Reading mutations in an antibody against a DUF465 protein

The target is a DUF465 domain-containing protein from Cohaesibacter, possibly a single domain of it. Its site combines a helical surface, where leucines lie among charged residues, with a largely polar loop.

Target sequence: MYHETHMLREEFPQEVDKLQTLMLDDEEFLKLAAEYTEVNRKILQIEHEERHASDFHLEELKKLRLALKDQVAARLQH

Starting antibody Fv, heavy and light chains: VH: QVQLVQSGAEVKKPGASVKVSCKASGYTSLFYSDHWVRQAPGQGLEWMGYILPNLNKIKYNEKFRGKATMTSDTSASTAYMELSSLRSDDTAVYYCARDNVTKGALGYWGQGTTVTVSS VL: DIVMTQSPSTLSASVGDRVTITCKASQDVGENLAWYQQKPGKAPKLLISDATSLQSGVPSRFSGSGSGTEFTLTISSLQPDDFATYFCQQYWSGTGTFGQGTKLEIK

Predicted complex (target, then binder):
């Protein structure tokens, strides 16, 4: 098993407490965090050759991960 | 749990255009792609393209570039596909389908819109 | 373009039979393959994604296998509700190419 990178707590190390609070209290935020985690896991599976995808598909997933991260960041500011 | 409801059947003359709508209800991912798939009478399924509104991304099957125009109104939860310069071989059922963007497979389908082009 | 070829084109079987439908890709698509069931006048229904992942609510008698260029949909004990047309779909580069379909008919 490889080390998981780009986890939300690693991307927002100063906001871990707020991440945890929102995941418990806000159903919409929990879904957003789950979507980020699912996309990130797929990227890691491809990068570690446990799953195969074209360079185009991998690039699309990375753009999606970034968009989801930006949504998480927006929620953390309030 | 998403439901996709498409606009009703259309009968058109050659040279006309048609705009098919696909309204989503229920909640799903903040990021999704809406695909369009056609099925000519007695034929298989043919992928036409997708739109991913939250990334401002559209991808067409090259066979349909210039024939089909896909748009989205996210405030109305509605995807659209317009077919221009209709010909009789554009007669088909047109489906919208939705992918949670992490899978690539089409988990949600509209009921289909029959477009008939006859002279 | 990636061409998906299904076999057989038509399959006749009886309730209780074990049924196998195959799908061959013209190039390696990894595990990026889905199976759909379509009944007359209805939209397709997703059965299996990522070659082997059974969708929620799909009976366990359906299974998928394969990777790369050859894929199999198996129905372990055919039921009356299973008579339909089945399609495979690759999504290697997000471009969704479908096989031509396999019509499963009552014998």
């Amino acid at each position: 098993m490889y080390h998981e990178t780009h986890m939300l707590r690693e991307e927002f190390p100063q906001e871990v407490d707020k991440l945890q609070t929102l995941m418990l209290d806000d159903e919409e935020f929990l879904k957003l965090a789950a979507e980020y985690t699912e996309v990130n896991r797929k990227i890691l599976q491809i990068e570690h050759e446990e799953r195969h995808a074209s360079d185009f598909h991998l690039e699309e997933l990375k753009k999606l991960r970034l968009a989801l991260k930006d949504q998480v960041a927006a929620r953390l500011q309030h | 749990q998403v439901q996709l409801v498409q606009s009703g059947a259309e009968v058109k003359k050659p040279g006309a255009s048609v705009k098919v709508s696909c309204k989503a209800s229920g909640y799903t991912s903040l990021f999704y792609s809406d695909h369009w798939v056609r099925q000519a009478p007695g034929q298989g399924l043919e992928w036409m393209g997708y739109i991913l509104p939250n990334l401002n991304k559209i991808k067409y099957n090259e066979k349909f570039r210039g024939k089909a125009t896909m748009t989205s109104d996210t405030s109305a939860s509605t995807a659209y596909m317009e077919l221009s310069s209709l010909r009789s071989d554009d007669t088909a059922v047109y489906y919208c389908a939705r992918d949670n963007v992490t899978k690539g497979a089409l988990g949600y389908w509209g009921q289909g819109t029959t477009v008939t082009v006859s002279s | 373009d990636i061409v998906m070829t299904q076999s057989p084109s038509t399959l006749s079987a009886s309730v209780g039979d074990r049924v196998t439908i195959t799908c061959k890709a013209s190039q390696d698509v990894g595990e990026n393959l889905a199976w759909y069931q379509q009944k007359p006048g209805k939209a397709p229904k997703l059965l299996i994604s990522d070659a082997t992942s059974l969708q929620s609510g799909v009976p366990s008698r359906f299974s998928g296998s394969g990777s790369g260029t050859e894929f199999t949909l198996t129905i372990s004990s055919l039921q009356p509700d299973d008579f339909a047309t089945y399609f495979c779909q690759q999504y290697w580069s997000g471009t969704g190419t479908f096989g031509q379909g396999t019509k499963l008919e009552i014998k």

All structures and binding outcomes here are computational estimates, and none has been measured. Numbering runs sequentially along each chain. Antibody residues are marked heavy or light, and all other numbered residues belong to the target.

The helical surface includes K31, L32, E35, K42 and much of the stretch from F56 to Q71, while the loop spans R51 to S54. Initially, the heavy chain faces the helices and the light chain faces the loop. Each mutant is built on and compared with the reference, the best design so far.

What does light E31->F do in CDR-L1? It is predicted to impair binding. The glutamate hydrogen-bonds to the backbone of H52, which a phenylalanine side chain cannot do. The mutant cannot be placed reliably on the target, so blaming that lost bond is an inference. The starting design remains the reference.

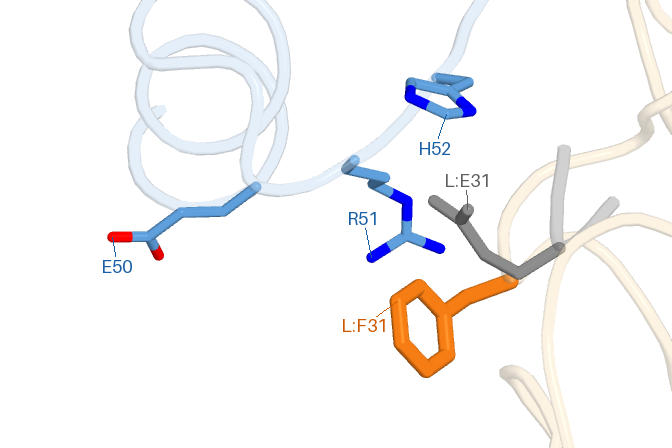
Light E31->F is shown near E50, R51 and H52, with the old side chain gray, the new one orange and target residues blue. The close-ups each come from a single predicted structure, whose polar contacts are dashed; a bond that most other predictions lack is treated as absent in the text.

How does light D50->L fare in CDR-L2? It is expected to reduce affinity and is set aside. The aspartate forms a salt bridge with R51, and leucine has a similar branched shape without the charge. Losing that pairing is the likely cost, although the mutant's binding geometry is uncertain.

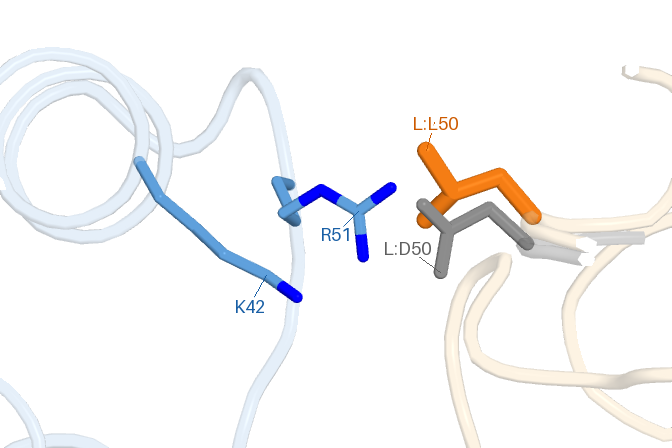
Light D50->L is overlaid on the reference pose, beside K42 and R51.

What follows from light G94->P in CDR-L3? The modelled interface improves. Glycine makes no lasting contact, whereas the proline ring rests against F56. A hydrogen bond from light S93 to S54 disappears, but the new nonpolar contact, perhaps helped by a stiffer loop, appears to outweigh it. This mutant becomes the reference.

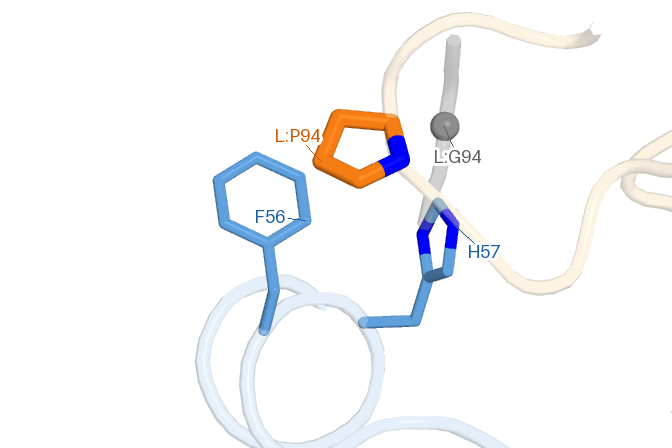
Light G94->P is shown with F56 and H57.

What happens with heavy L55->D in CDR-H2? Predicted binding is severely impaired, so leucine stays. It lies against K63, whose side chain offers a long hydrocarbon stem beneath its charge. Aspartate might seem a natural partner for lysine, yet no dependable arrangement of the complex emerges. This suggests that the useful contact is a nonpolar one.

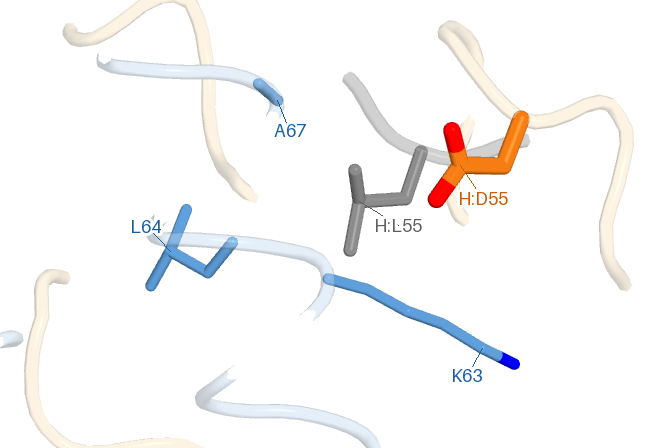
Heavy L55->D is shown with K63, L64 and A67.

How does light E31->T compare with the reference? It is expected to reduce affinity. In the current reference, the glutamate lies against R51, forms a salt bridge with it, and hydrogen-bonds to the backbone and side chain of H52. Threonine holds none of these contacts, probably because it is short and uncharged. Glutamate is retained.

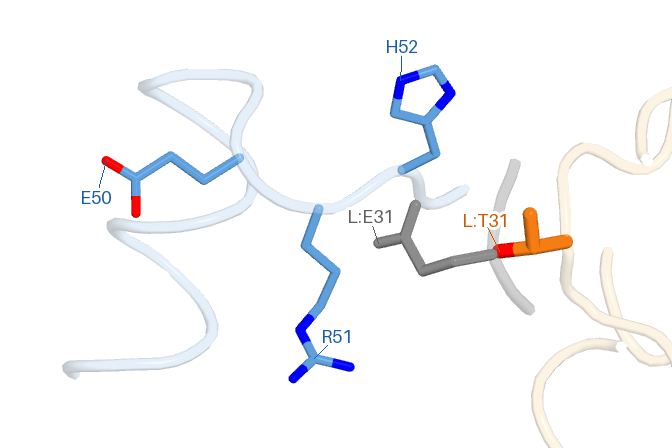
Light E31->T appears beside E50, R51 and H52.

What is the effect of heavy F31->Y in CDR-H1? The modelled interface deteriorates, and the mutation is dropped. Phenylalanine sits against L64, A67, L68 and Q71. Tyrosine preserves that packing and adds hydrogen bonds to Q71 and the backbone of A67, so the contacts alone do not explain the decline.

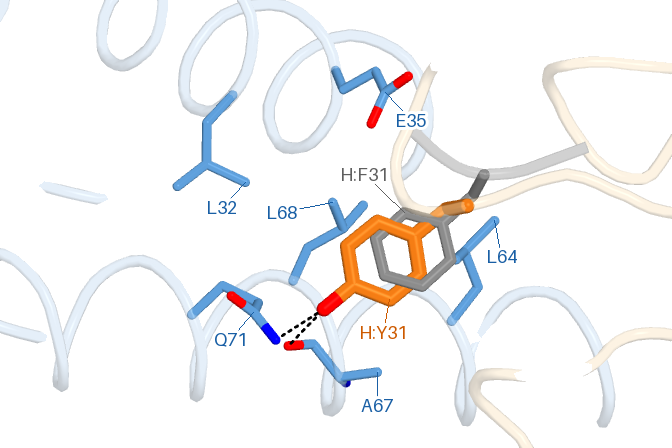
Heavy F31->Y is shown among L32, E35, L64, A67, L68 and Q71.

What does heavy L55->V do? It is expected to reduce affinity sharply, leaving the reference unchanged. Valine is still hydrophobic, but it is shorter and branches closer to the backbone. With no trustworthy model of its contacts, one can only infer that packing against K63 needs leucine's reach and shape, which both valine and aspartate lack.

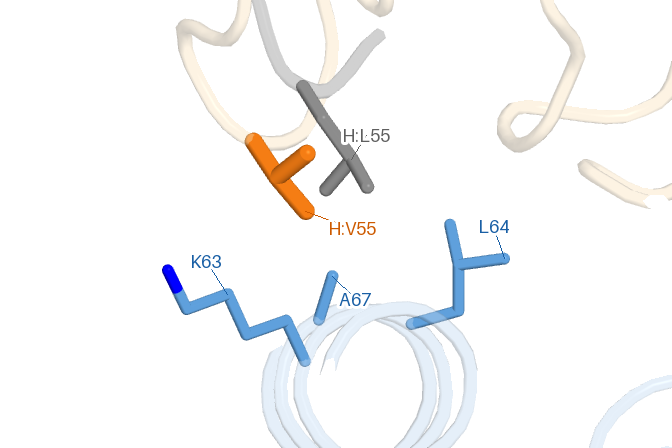
Heavy L55->V appears beside K63, L64 and A67.

How does light E31->D fare? Predicted binding is about the same. Aspartate keeps the salt bridge with R51 while giving up the packing against it and the hydrogen bonds to H52. Taken with the phenylalanine and threonine mutants, this points to negative charge as the main requirement here. The reference keeps its glutamate.

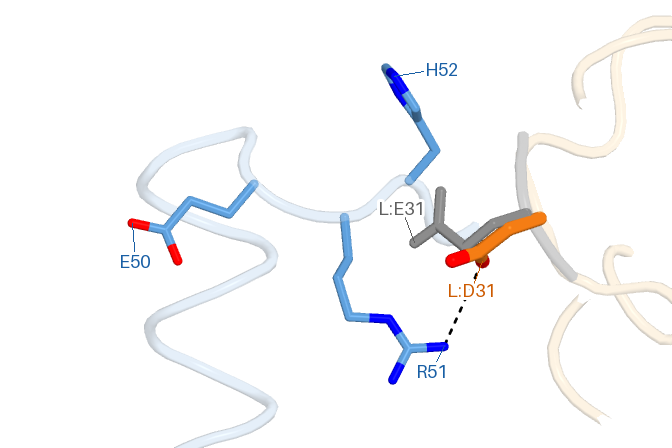
Light E31->D is shown with E50, R51 and H52.

What follows from heavy F31->T? It is predicted to improve binding greatly. Threonine still touches L64 and L68, lets go of A67 and Q71, and makes a backbone hydrogen bond with E35. Neighbouring heavy L30 now reaches L68 as well. A smaller residue may let CDR-H1 settle more snugly against the helices, which would also fit the poorer result with bulky tyrosine. This mutant is the new reference.

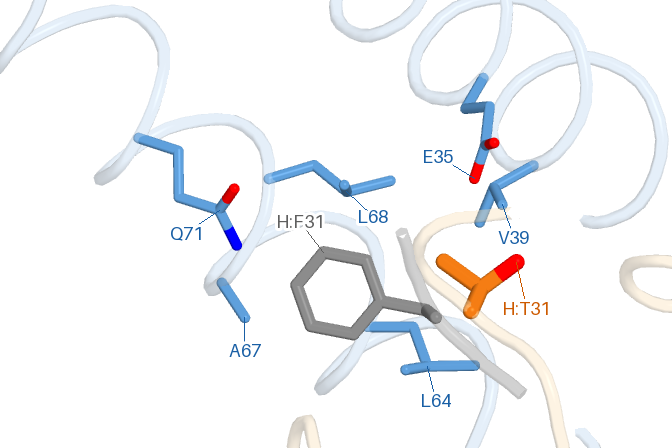
Heavy F31->T is shown among E35, V39, L64, A67, L68 and Q71.

What happens with heavy L52->S in CDR-H2? The modelled interface deteriorates badly, and leucine is kept. It nestles against E60 and L64, whereas serine has no persistent contact. Heavy T28 also loses its backbone hydrogen bond with K31, and heavy L30 loses its packing there. The leucine may therefore both cover the helix and help seat the adjacent CDR-H1.

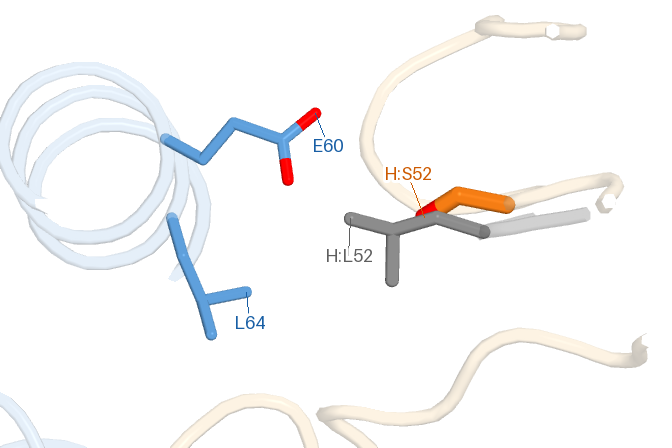
Heavy L52->S appears beside E60 and L64.

How does heavy N54->L, also in CDR-H2, compare? It is expected to enhance affinity. Asparagine touches only L64, while leucine spreads across L64, A67 and L68, a nonpolar patch that plausibly suits a hydrocarbon better than an amide. Elsewhere, heavy T102 gains a hydrogen bond to K42. The mutation is carried forward into the reference.

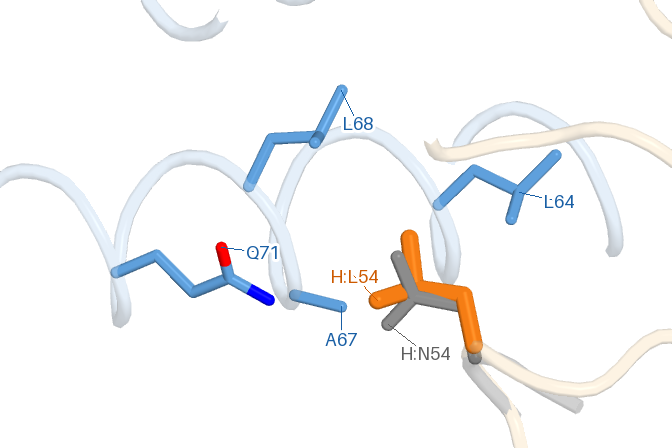
Heavy N54->L is shown with L64, A67, L68 and Q71.

What is the effect of light D50->T? Predicted affinity falls, so aspartate stays. Its salt bridge with R51 gives way to a glancing contact. Heavy T31 gains a hydrogen bond to E35, but heavy Y27 loses its own, and heavy T28 and heavy L30 lose their contacts with K31. Since neither leucine nor polar threonine can stand in, the charge seems to be what matters.

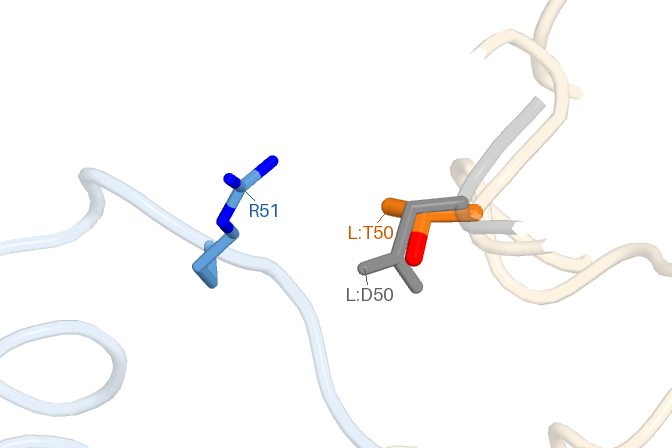
Light D50->T appears beside R51.

What does heavy L52->R do? It is predicted to impair binding and is not adopted. Arginine preserves the packing against E60 and L64 and adds a salt bridge with E60. However, the hydrogen bond from heavy Y27 to E35 is lost, along with heavy L30's packing against K31 and heavy V101's backbone hydrogen bond with K42. The longer side chain may nudge other loops out of place, while the retained packing could explain why it costs less than serine.

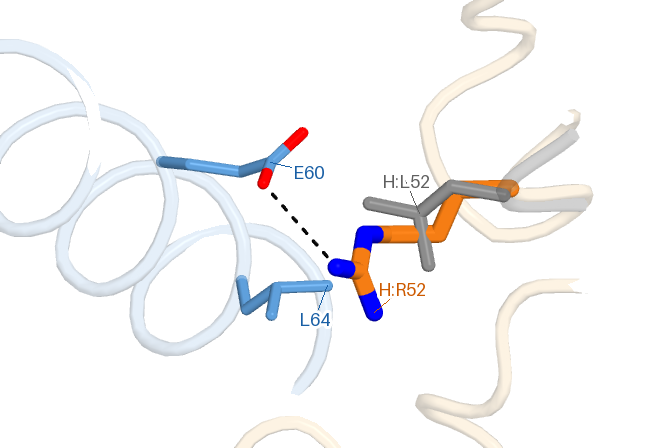
Heavy L52->R is shown with E60 and L64.

How does light N32->G fare in CDR-L1? The modelled interface deteriorates. Asparagine hydrogen-bonds to the backbone of H52, and glycine offers nothing in its place. Packing of light E31 against R51 and of heavy L30 against K31 also goes, as does the hydrogen bond from heavy T102 to K42. The asparagine, which is retained, probably helps hold CDR-L1 against the target loop.

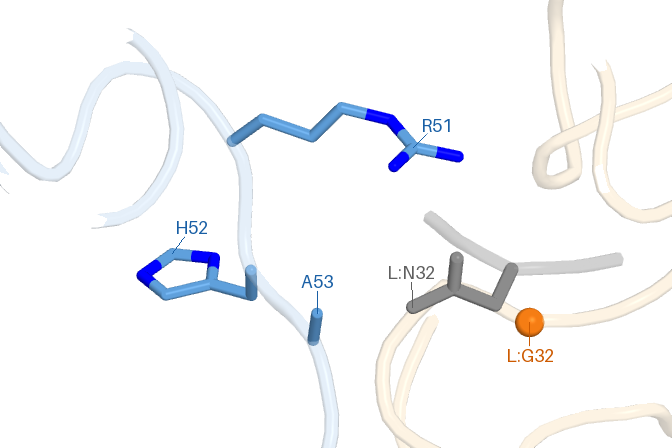
Light N32->G appears beside R51, H52 and A53.

What follows from light G96->R in CDR-L3? Expected affinity is essentially unchanged. Neither residue engages the target consistently, which probably explains why such a large substitution is tolerated. Heavy L30 loses its packing against K31 without evident cost. The reference keeps glycine.

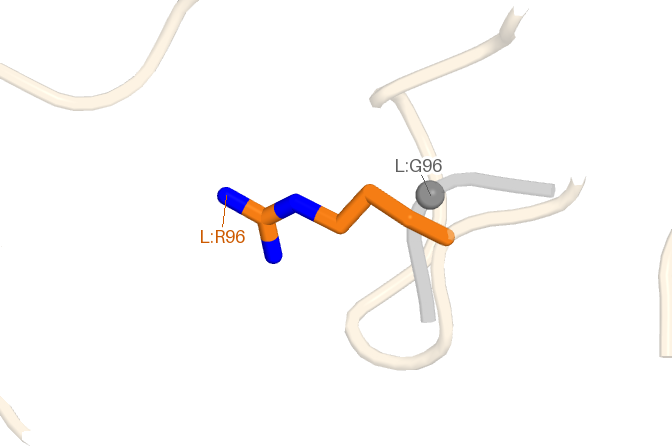
Light G96->R is shown with no target residue near enough to draw.

The best design overall carries light G94->P / heavy F31->T / heavy N54->L. It is predicted to bind far better than the start, and its interface is modelled with confidence.

Final sequence: VH: QVQLVQSGAEVKKPGASVKVSCKASGYTSLTYSDHWVRQAPGQGLEWMGYILPLLNKIKYNEKFRGKATMTSDTSASTAYMELSSLRSDDTAVYYCARDNVTKGALGYWGQGTTVTVSS VL: DIVMTQSPSTLSASVGDRVTITCKASQDVGENLAWYQQKPGKAPKLLISDATSLQSGVPSRFSGSGSGTEFTLTISSLQPDDFATYFCQQYWSPTGTFGQGTKLEIK

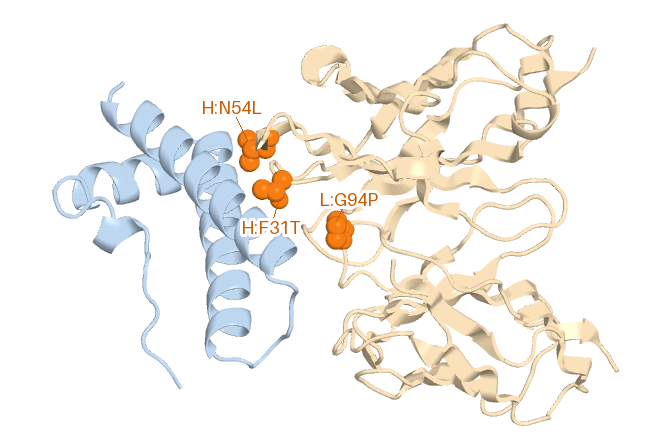
The whole final complex is shown with the target pale blue, the antibody pale orange and the side chains that differ from the start as orange spheres.

On the helices, the predictions favor well-fitted nonpolar packing around L64, A67 and L68. Leucine suits heavy positions 52, 54 and 55, which together cover the surface from E60 to L68, and compact threonine suits heavy position 31 better than either aromatic residue tried. Proline at light position 94 adds packing against F56. Around this core, heavy Y27 and heavy L30 engage K31 and E35, heavy Y50 and heavy K57 pair with E60, and CDR-H3 hydrogen-bonds to K42, although no mutant tests these positions directly.

At the target loop, the predictions favor acidic side chains at light positions 31 and 50, near R51, and asparagine at light position 32 to meet the backbone of H52. Light W92, also untested, lies along H52 to S54. The changes to avoid are removing those negative charges, stripping away that asparagine, and shortening heavy L52 or heavy L55. An added hydrogen bond or salt bridge is not enough to justify a bulkier residue, since tyrosine at heavy position 31 and arginine at heavy position 52 both gain polar contacts and are still expected to reduce affinity.